# Antibody mutations at a basic site on the Rho N-terminal domain

This site on the N-terminal domain of Rho termination factor from Clostridiaceae poses a mixed chemical problem. Its helices carry flexible, positively charged lysines and arginines among nonpolar patches, while a short loop exposes hydroxyls and backbone groups. A binder has to cover this surface while compensating for the water that its polar groups give up.

The target sequence is: MTNDEIYKRIIVMTSVKGAIAYIKTCDIKKSDLSKLCKRYNINIVEGKATKEEIIDRFVKETLGVKLRKKAINKYNTK

The starting antibody Fv is: VH: EVQLVESGGGLVQPGGSLRLSCAASGFTFSDFNMNWVRQAPGKGLEWVGEIFSKQDGSTTHYAESVKGRFTISRDDSKNSLYLQMNSLKTEDTAVYYCARIPSSDVYLLGDDYLTDPWGQGTTVTVSS VL: DIVMTQTPLSLSVTPGQPASISCKSSQSLVLFGGRDALNWVLQKPGQSPQRLIYEASNRDSGVPDRFSGSGSGTDFTLKISRVEAEDVGVYYCMQDYSPYTFGQGTKLEIK

All structures and binding outcomes here are predictions, with no experimental measurement behind them. Numbering is sequential along each chain. Antibody residues are labelled VH or VL, and unprefixed residues belong to the target. Each mutant is built on and compared with the baseline, the best design so far.

## VH Phe52Leu and VL Phe32Ala

Together, VH Phe52Leu and VL Phe32Ala are predicted to diminish binding. In the baseline, VH Phe52 in CDR-H2 rests against Lys17 and Gly18, and VL Phe32 in CDR-L1 covers Gly64 and Arg68. Glycines leave shallow surfaces that rings can cover, so smaller side chains may leave gaps. The mutant has no reliable pose to confirm this.

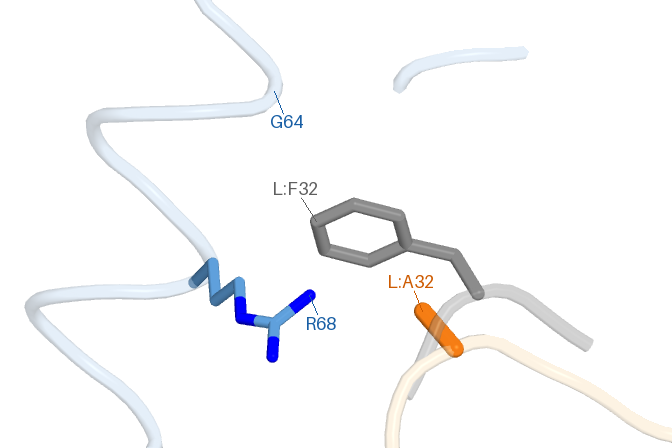
VL Phe32Ala is overlaid on the baseline pose near Gly64 and Arg68, with the old side chain gray, the new one orange and target residues blue. Here and below, any dashes link polar atoms that lie close in one sampled model; a bond that most other predictions lack is treated as absent in the text.

## VH Asp56Val and VH Asp105Leu

The mutant carrying VH Asp56Val and VH Asp105Leu ranks lower. VH Asp56 in CDR-H2 hydrogen-bonds to the side chain and backbone of Thr14, while VH Asp105 in CDR-H3 bonds to Ser15 and the backbone of Val16 and Lys17. Hydrocarbon side chains cannot make these bonds, a likely cost, although the mutant cannot be placed confidently.

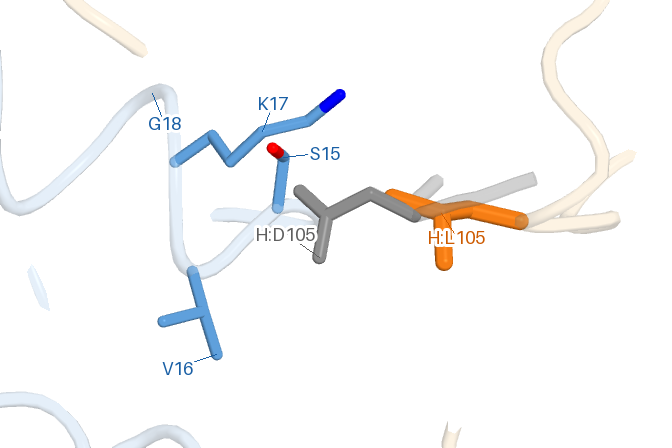
VH Asp105Leu is overlaid on the baseline pose beside Ser15, Val16, Lys17 and Gly18.

## VH Asp56Met and VL Phe32Trp

Pairing VH Asp56Met with VL Phe32Trp is expected to hurt. Methionine removes the carboxylate that engages Thr14, and tryptophan brings a larger ring to Gly64 and Arg68. The resulting geometry is uncertain, and either mutation could be responsible.

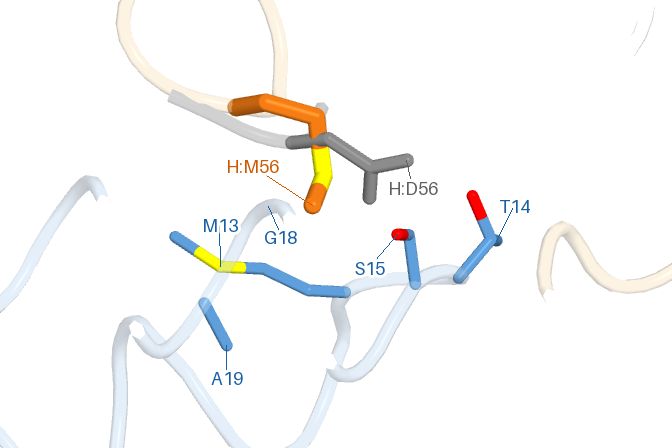
VH Asp56Met is shown with Met13, Thr14, Ser15 and Gly18.

## VH Thr59Ile and VH Leu108Asp

VH Thr59Ile with VH Leu108Asp is predicted to destabilize the complex. VH Thr59 in CDR-H2 lies against Ala21, and VH Leu108 in CDR-H3 only grazes Lys74. An acid near lysine looks attractive, as does isoleucine near alanine, so without a dependable new pose the contacts do not explain the loss.

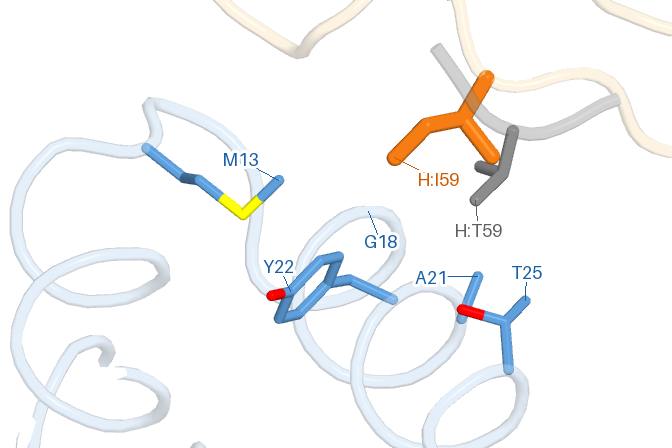
VH Thr59Ile is shown near Met13, Ala21, Tyr22 and Thr25.

## VH Tyr107Ile

VH Tyr107Ile is predicted to be harmless but offers no clear gain, so it is not kept. In CDR-H3, VH Tyr107 contacts Leu67 and Ala71 and shares a backbone-to-backbone hydrogen bond with Thr14. Isoleucine retains only the Ala71 contact, and VH Thr59 leaves Ala21. A nonpolar side chain here may be enough to make those losses tolerable.

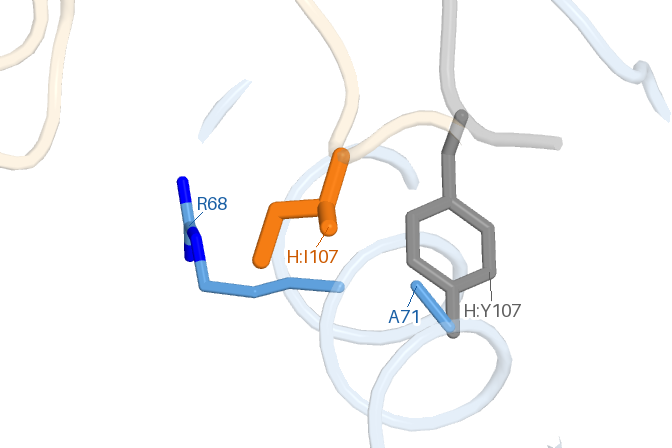
VH Tyr107Ile is shown near Arg68 and Ala71, with the old binder overlaid on the new pose.

## VH Tyr107Gln

VH Tyr107Gln is predicted to be harmful, and it yields no trustworthy pose. Glutamine would present a polar amide to Leu67 and Ala71 in place of a ring. The contrast with isoleucine suggests that this patch depends more on hydrophobicity than on aromaticity.

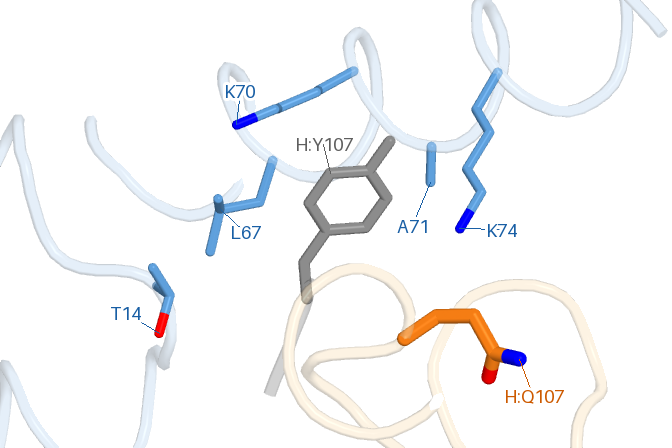
VH Tyr107Gln is overlaid on the baseline pose among Thr14, Leu67, Lys70, Ala71 and Lys74.

## VH Thr59Ser and VL Tyr97Trp

The combination of VH Thr59Ser and VL Tyr97Trp ranks lower. Serine removes a methyl group from the side chain touching Ala21, while tryptophan enlarges a CDR-L3 residue that merely brushes Lys17. Lost packing and crowding are both plausible, but the model is too uncertain to distinguish them.

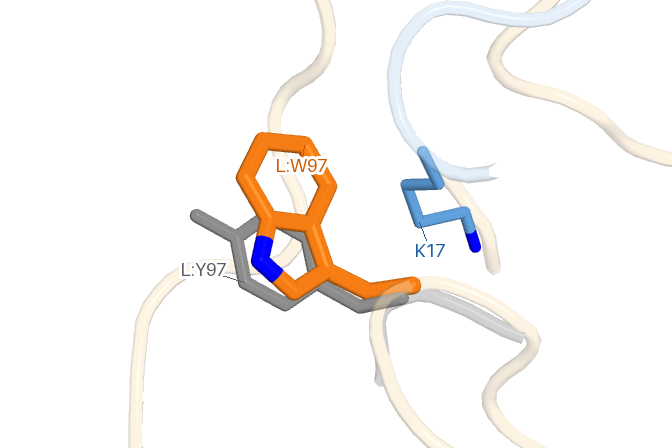
VL Tyr97Trp is overlaid on the baseline pose next to Lys17.

## VH Ser103Tyr and VH Asp105Trp

VH Ser103Tyr plus VH Asp105Trp is expected to hurt. VH Ser103 has only marginal contact with Lys17, whereas VH Asp105 hydrogen-bonds along Ser15 to Lys17. Two bulky rings would probably crowd this stretch while sacrificing the carboxylate's bonds. No convincing pose emerges.

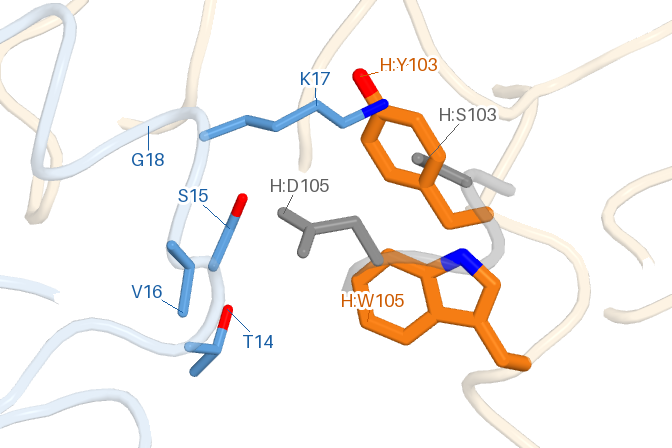
VH Asp105Trp and VH Ser103Tyr are overlaid on the baseline pose along Thr14 to Gly18.

## VH Asp105Leu

On its own, VH Asp105Leu is predicted to diminish binding. Val16 and Lys17 begin a helix, where exposed backbone NH groups suit a carboxylate. Leucine has a similar branched shape but accepts no side-chain hydrogen bonds. Although its placement is unresolved, this single mutation points to polarity as the important property.

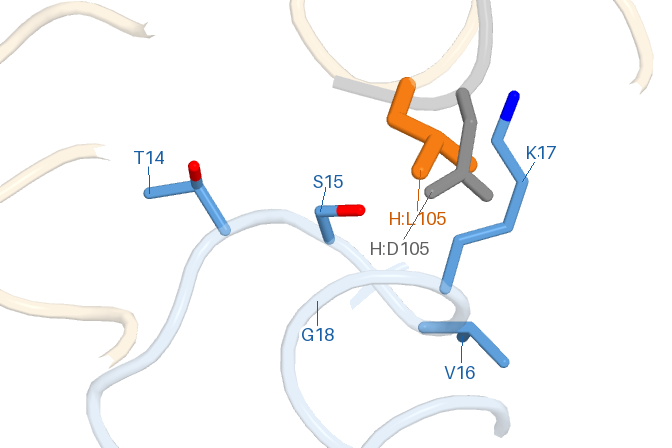
VH Asp105Leu is overlaid on the baseline pose along Thr14 to Gly18.

## VH Tyr107Phe and VL Gly33Tyr

VH Tyr107Phe with VL Gly33Tyr is predicted to boost binding, and both enter the baseline. VH Phe107 sheds a hydroxyl yet keeps the Thr14 backbone bond and the packing against Leu67 and Ala71. In CDR-L1, where glycine has no persistent contact, VL Tyr33 meets Arg68 as VL Phe32 releases it. A ring can lie favorably along arginine, but the gain cannot be assigned to either mutation alone.

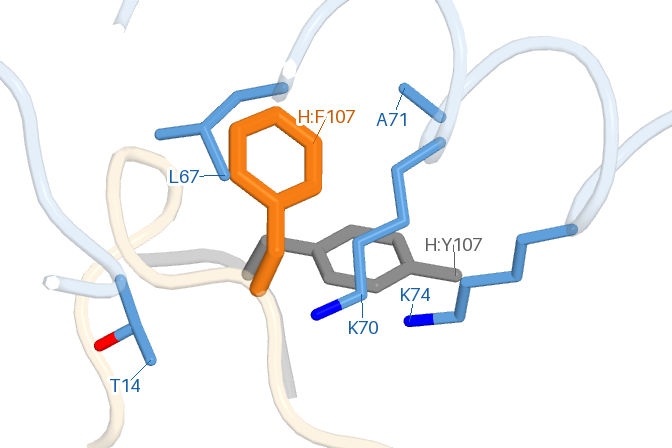
VH Tyr107Phe is shown with Thr14, Leu67, Lys70, Ala71 and Lys74.

## VH Leu109Glu

VH Leu109Glu is expected to help and is carried forward. Neither side chain at this CDR-H3 position touches the target consistently, although VH Tyr113 gains contact with Lys74. Direct contacts therefore explain little. Longer-range attraction between glutamate and the lysine-rich helix is one possible reason.

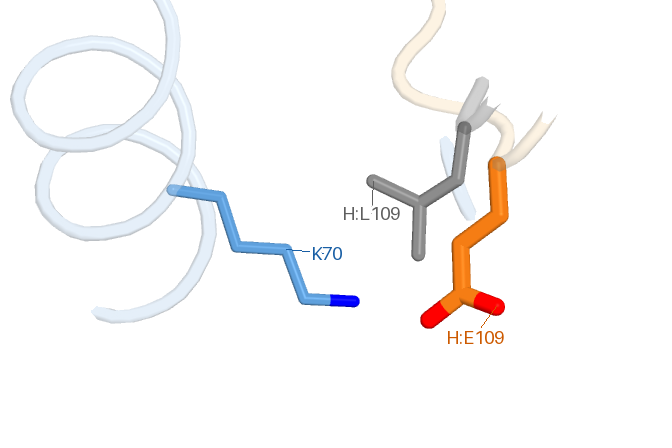
VH Leu109Glu is shown near Lys70.

## VL Asp36Thr

VL Asp36Thr ranks about level with the baseline and is not adopted. This CDR-L1 position has no lasting target contact before or after. Elsewhere, packing is lost between VH Asp105 and Ser15, VH Tyr113 and Lys74, and VL Tyr33 and Leu67, apparently at little cost.

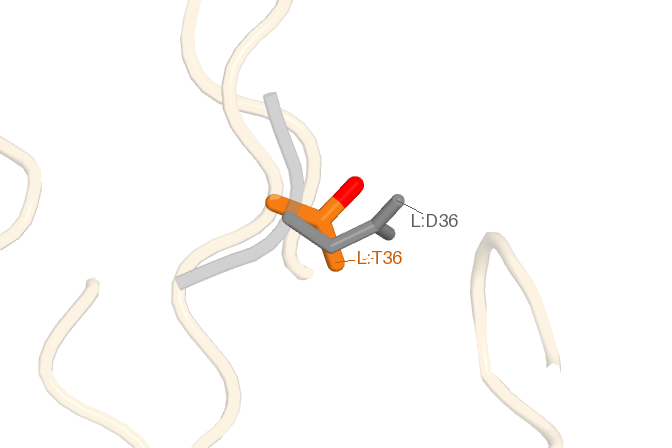
VL Asp36Thr is shown with no target residue close enough to draw.

## VH Asp105Met and VH Phe107Leu

Combining VH Asp105Met and VH Phe107Leu is predicted to destabilize the complex severely, leaving no credible pose. Methionine cannot reproduce the aspartate's bonds along Ser15 to Lys17, and leucine offers Leu67 and Ala71 less surface than a ring. The earlier single mutants make the lost aspartate the likelier cause, though this pair does not isolate it.

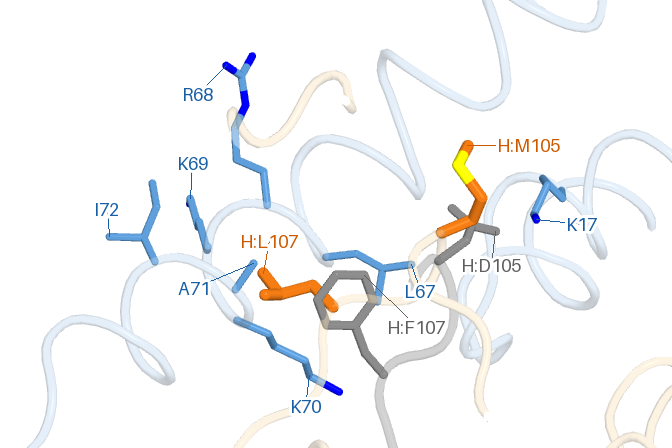
VH Asp105Met and VH Phe107Leu are overlaid on the baseline pose near Lys17 and Leu67 to Ile72.

## VH Phe52Tyr and VH Leu108Arg

VH Phe52Tyr and VH Leu108Arg are jointly predicted to stabilize the complex, and this mutant becomes the baseline. VH Tyr52 keeps the Gly18 contact but loses Lys17. Whereas VH Leu108 now lies against Thr14, VH Arg108 bonds to Lys74 through its own backbone, as does VH Gly110. VH Phe107 also gains Lys70 and Lys74, while VH Asp105 releases Val16 and VH Tyr113 leaves Lys74.

Arginine is an unlikely charge partner for this basic helix. The backbone contacts suggest instead that CDR-H3 settles differently, although either mutation may contribute.

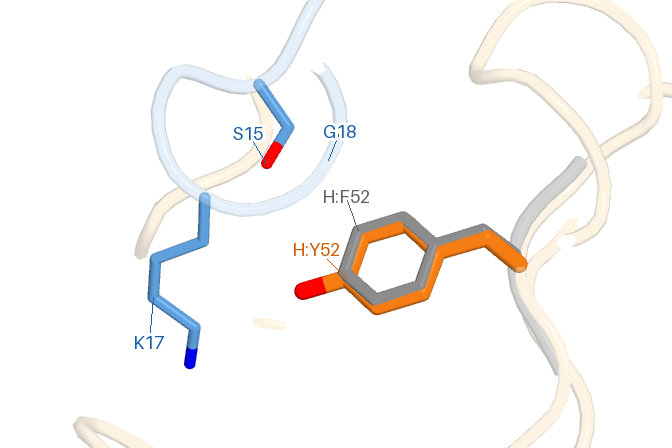
VH Phe52Tyr is shown beside Ser15, Lys17 and Gly18.

## VH Gln55Ala and VH Arg108Leu

The mutant with VH Gln55Ala and VH Arg108Leu ranks far lower. In CDR-H2, VH Ala55 keeps the main-chain bond to Arg9 but loses glutamine's bond to the Val12 backbone. VH Leu108 returns to Thr14, the backbone bonds from VH positions 108 and 110 to Lys74 vanish, and VH Phe107 loses both lysines. This reversal suggests that arginine supports the loop arrangement, though the lost Val12 bond may share the blame.

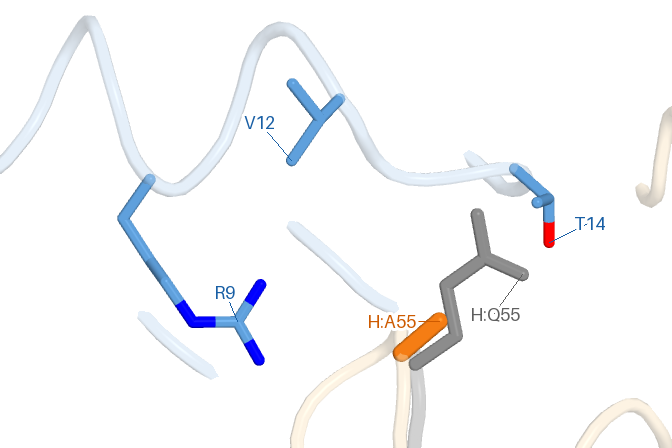
VH Gln55Ala is shown with Arg9, Val12 and Thr14.

## VH Gly110Ala

VH Gly110Ala is predicted to be harmless, and the baseline stays unchanged. Alanine loses glycine's backbone bond to Lys74 and only skims that residue. The baseline's salt bridges from VH Glu109 to Lys70 and VH Asp112 to Lys74 disappear, as does the VH Asp112 bond to Tyr75. In apparent compensation, VH Asp111 pairs with Lys74, and the backbones of VH Glu109 and VL Phe32 bond to Lys74 and Arg68, respectively.

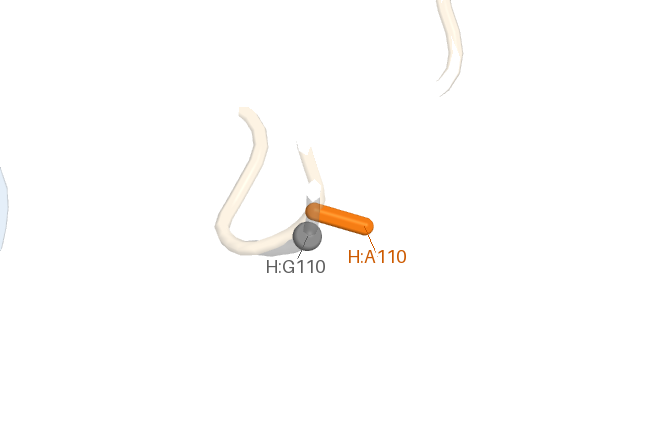
VH Gly110Ala is shown with no target residue within drawing range.

## VH Tyr52Ser and VL Asp96Gln

VH Tyr52Ser with VL Asp96Gln is predicted to diminish binding sharply. Serine removes the ring over Gly18, and glutamine neutralizes a CDR-L3 acid in glancing contact with Lys17. Both packing and charge attraction may suffer, but no reliable pose shows how.

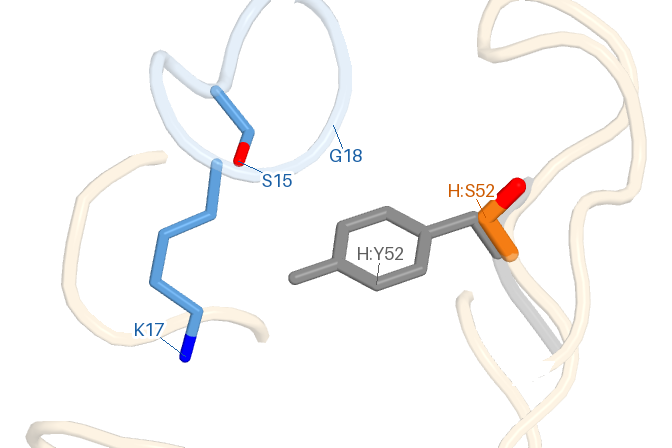
VH Tyr52Ser is overlaid on the baseline pose beside Ser15, Lys17 and Gly18.

## VH Phe107Asp and VH Asp112Gln

Together, VH Phe107Asp and VH Asp112Gln are expected to hurt greatly. VH Asp107 retains the Thr14 bond and Ala71 contact and forms a salt bridge with Lys74, but gives up packing against Leu67, Lys70 and Lys74. VH Gln112 loses the aspartate's Lys74 salt bridge and its hold on Tyr75. VH Glu109 and VH Gly110 also release their lysines, while VH Tyr52 and VH Ser103 gain contacts with Lys17. A new charge pair seems a poor substitute for the wider network.

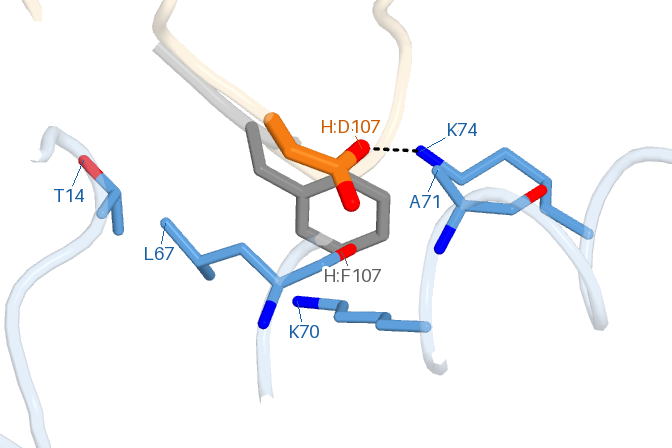
VH Phe107Asp is shown among Thr14, Leu67, Lys70, Ala71 and Lys74.

## The final design

The best design carries VH Phe52Tyr, VH Tyr107Phe, VH Leu108Arg, VH Leu109Glu and VL Gly33Tyr. It ranks far higher than the start, and its interface is predicted with moderate confidence.

Its sequence is: VH: EVQLVESGGGLVQPGGSLRLSCAASGFTFSDFNMNWVRQAPGKGLEWVGEIYSKQDGSTTHYAESVKGRFTISRDDSKNSLYLQMNSLKTEDTAVYYCARIPSSDVFREGDDYLTDPWGQGTTVTVSS VL: DIVMTQTPLSLSVTPGQPASISCKSSQSLVLFYGRDALNWVLQKPGQSPQRLIYEASNRDSGVPDRFSGSGSGTDFTLKISRVEAEDVGVYYCMQDYSPYTFGQGTKLEIK

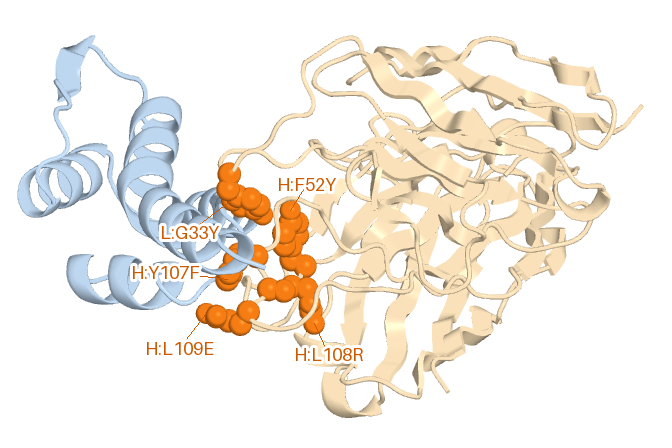
The final complex shows the target in pale blue and the binder in pale orange, with side chains that differ from the start as orange spheres.

## What this target wants from a binder

Around the target's short loop, the predictions favor polar partners: VH Gln55 for the Val12 backbone, VH Asp56 for Thr14 and VH Asp105 for Ser15. Of these, only VH Asp105 is tested alone.

On the helices they favor rings, with VH Tyr52 over Gly18 and a hydrophobic residue, here VH Phe107, against Leu67 and Ala71. In the final model, VL Phe32 covers Val16 and Arg68, while VL Tyr33 rests on Ala71.

For the lysines, they favor acids beside that nonpolar contact: VH Glu109 pairs with Lys70 and VH Asp112 with Lys74, which the backbones of VH Arg108 and VH Gly110 also engage. They argue against nonpolar replacements for the hydrogen-bonding residues, small side chains at VH 52, and glutamine or aspartate at VH 107, even when a salt bridge results. Much of this evidence comes from paired mutations, so it supports the overall pattern more firmly than each individual choice.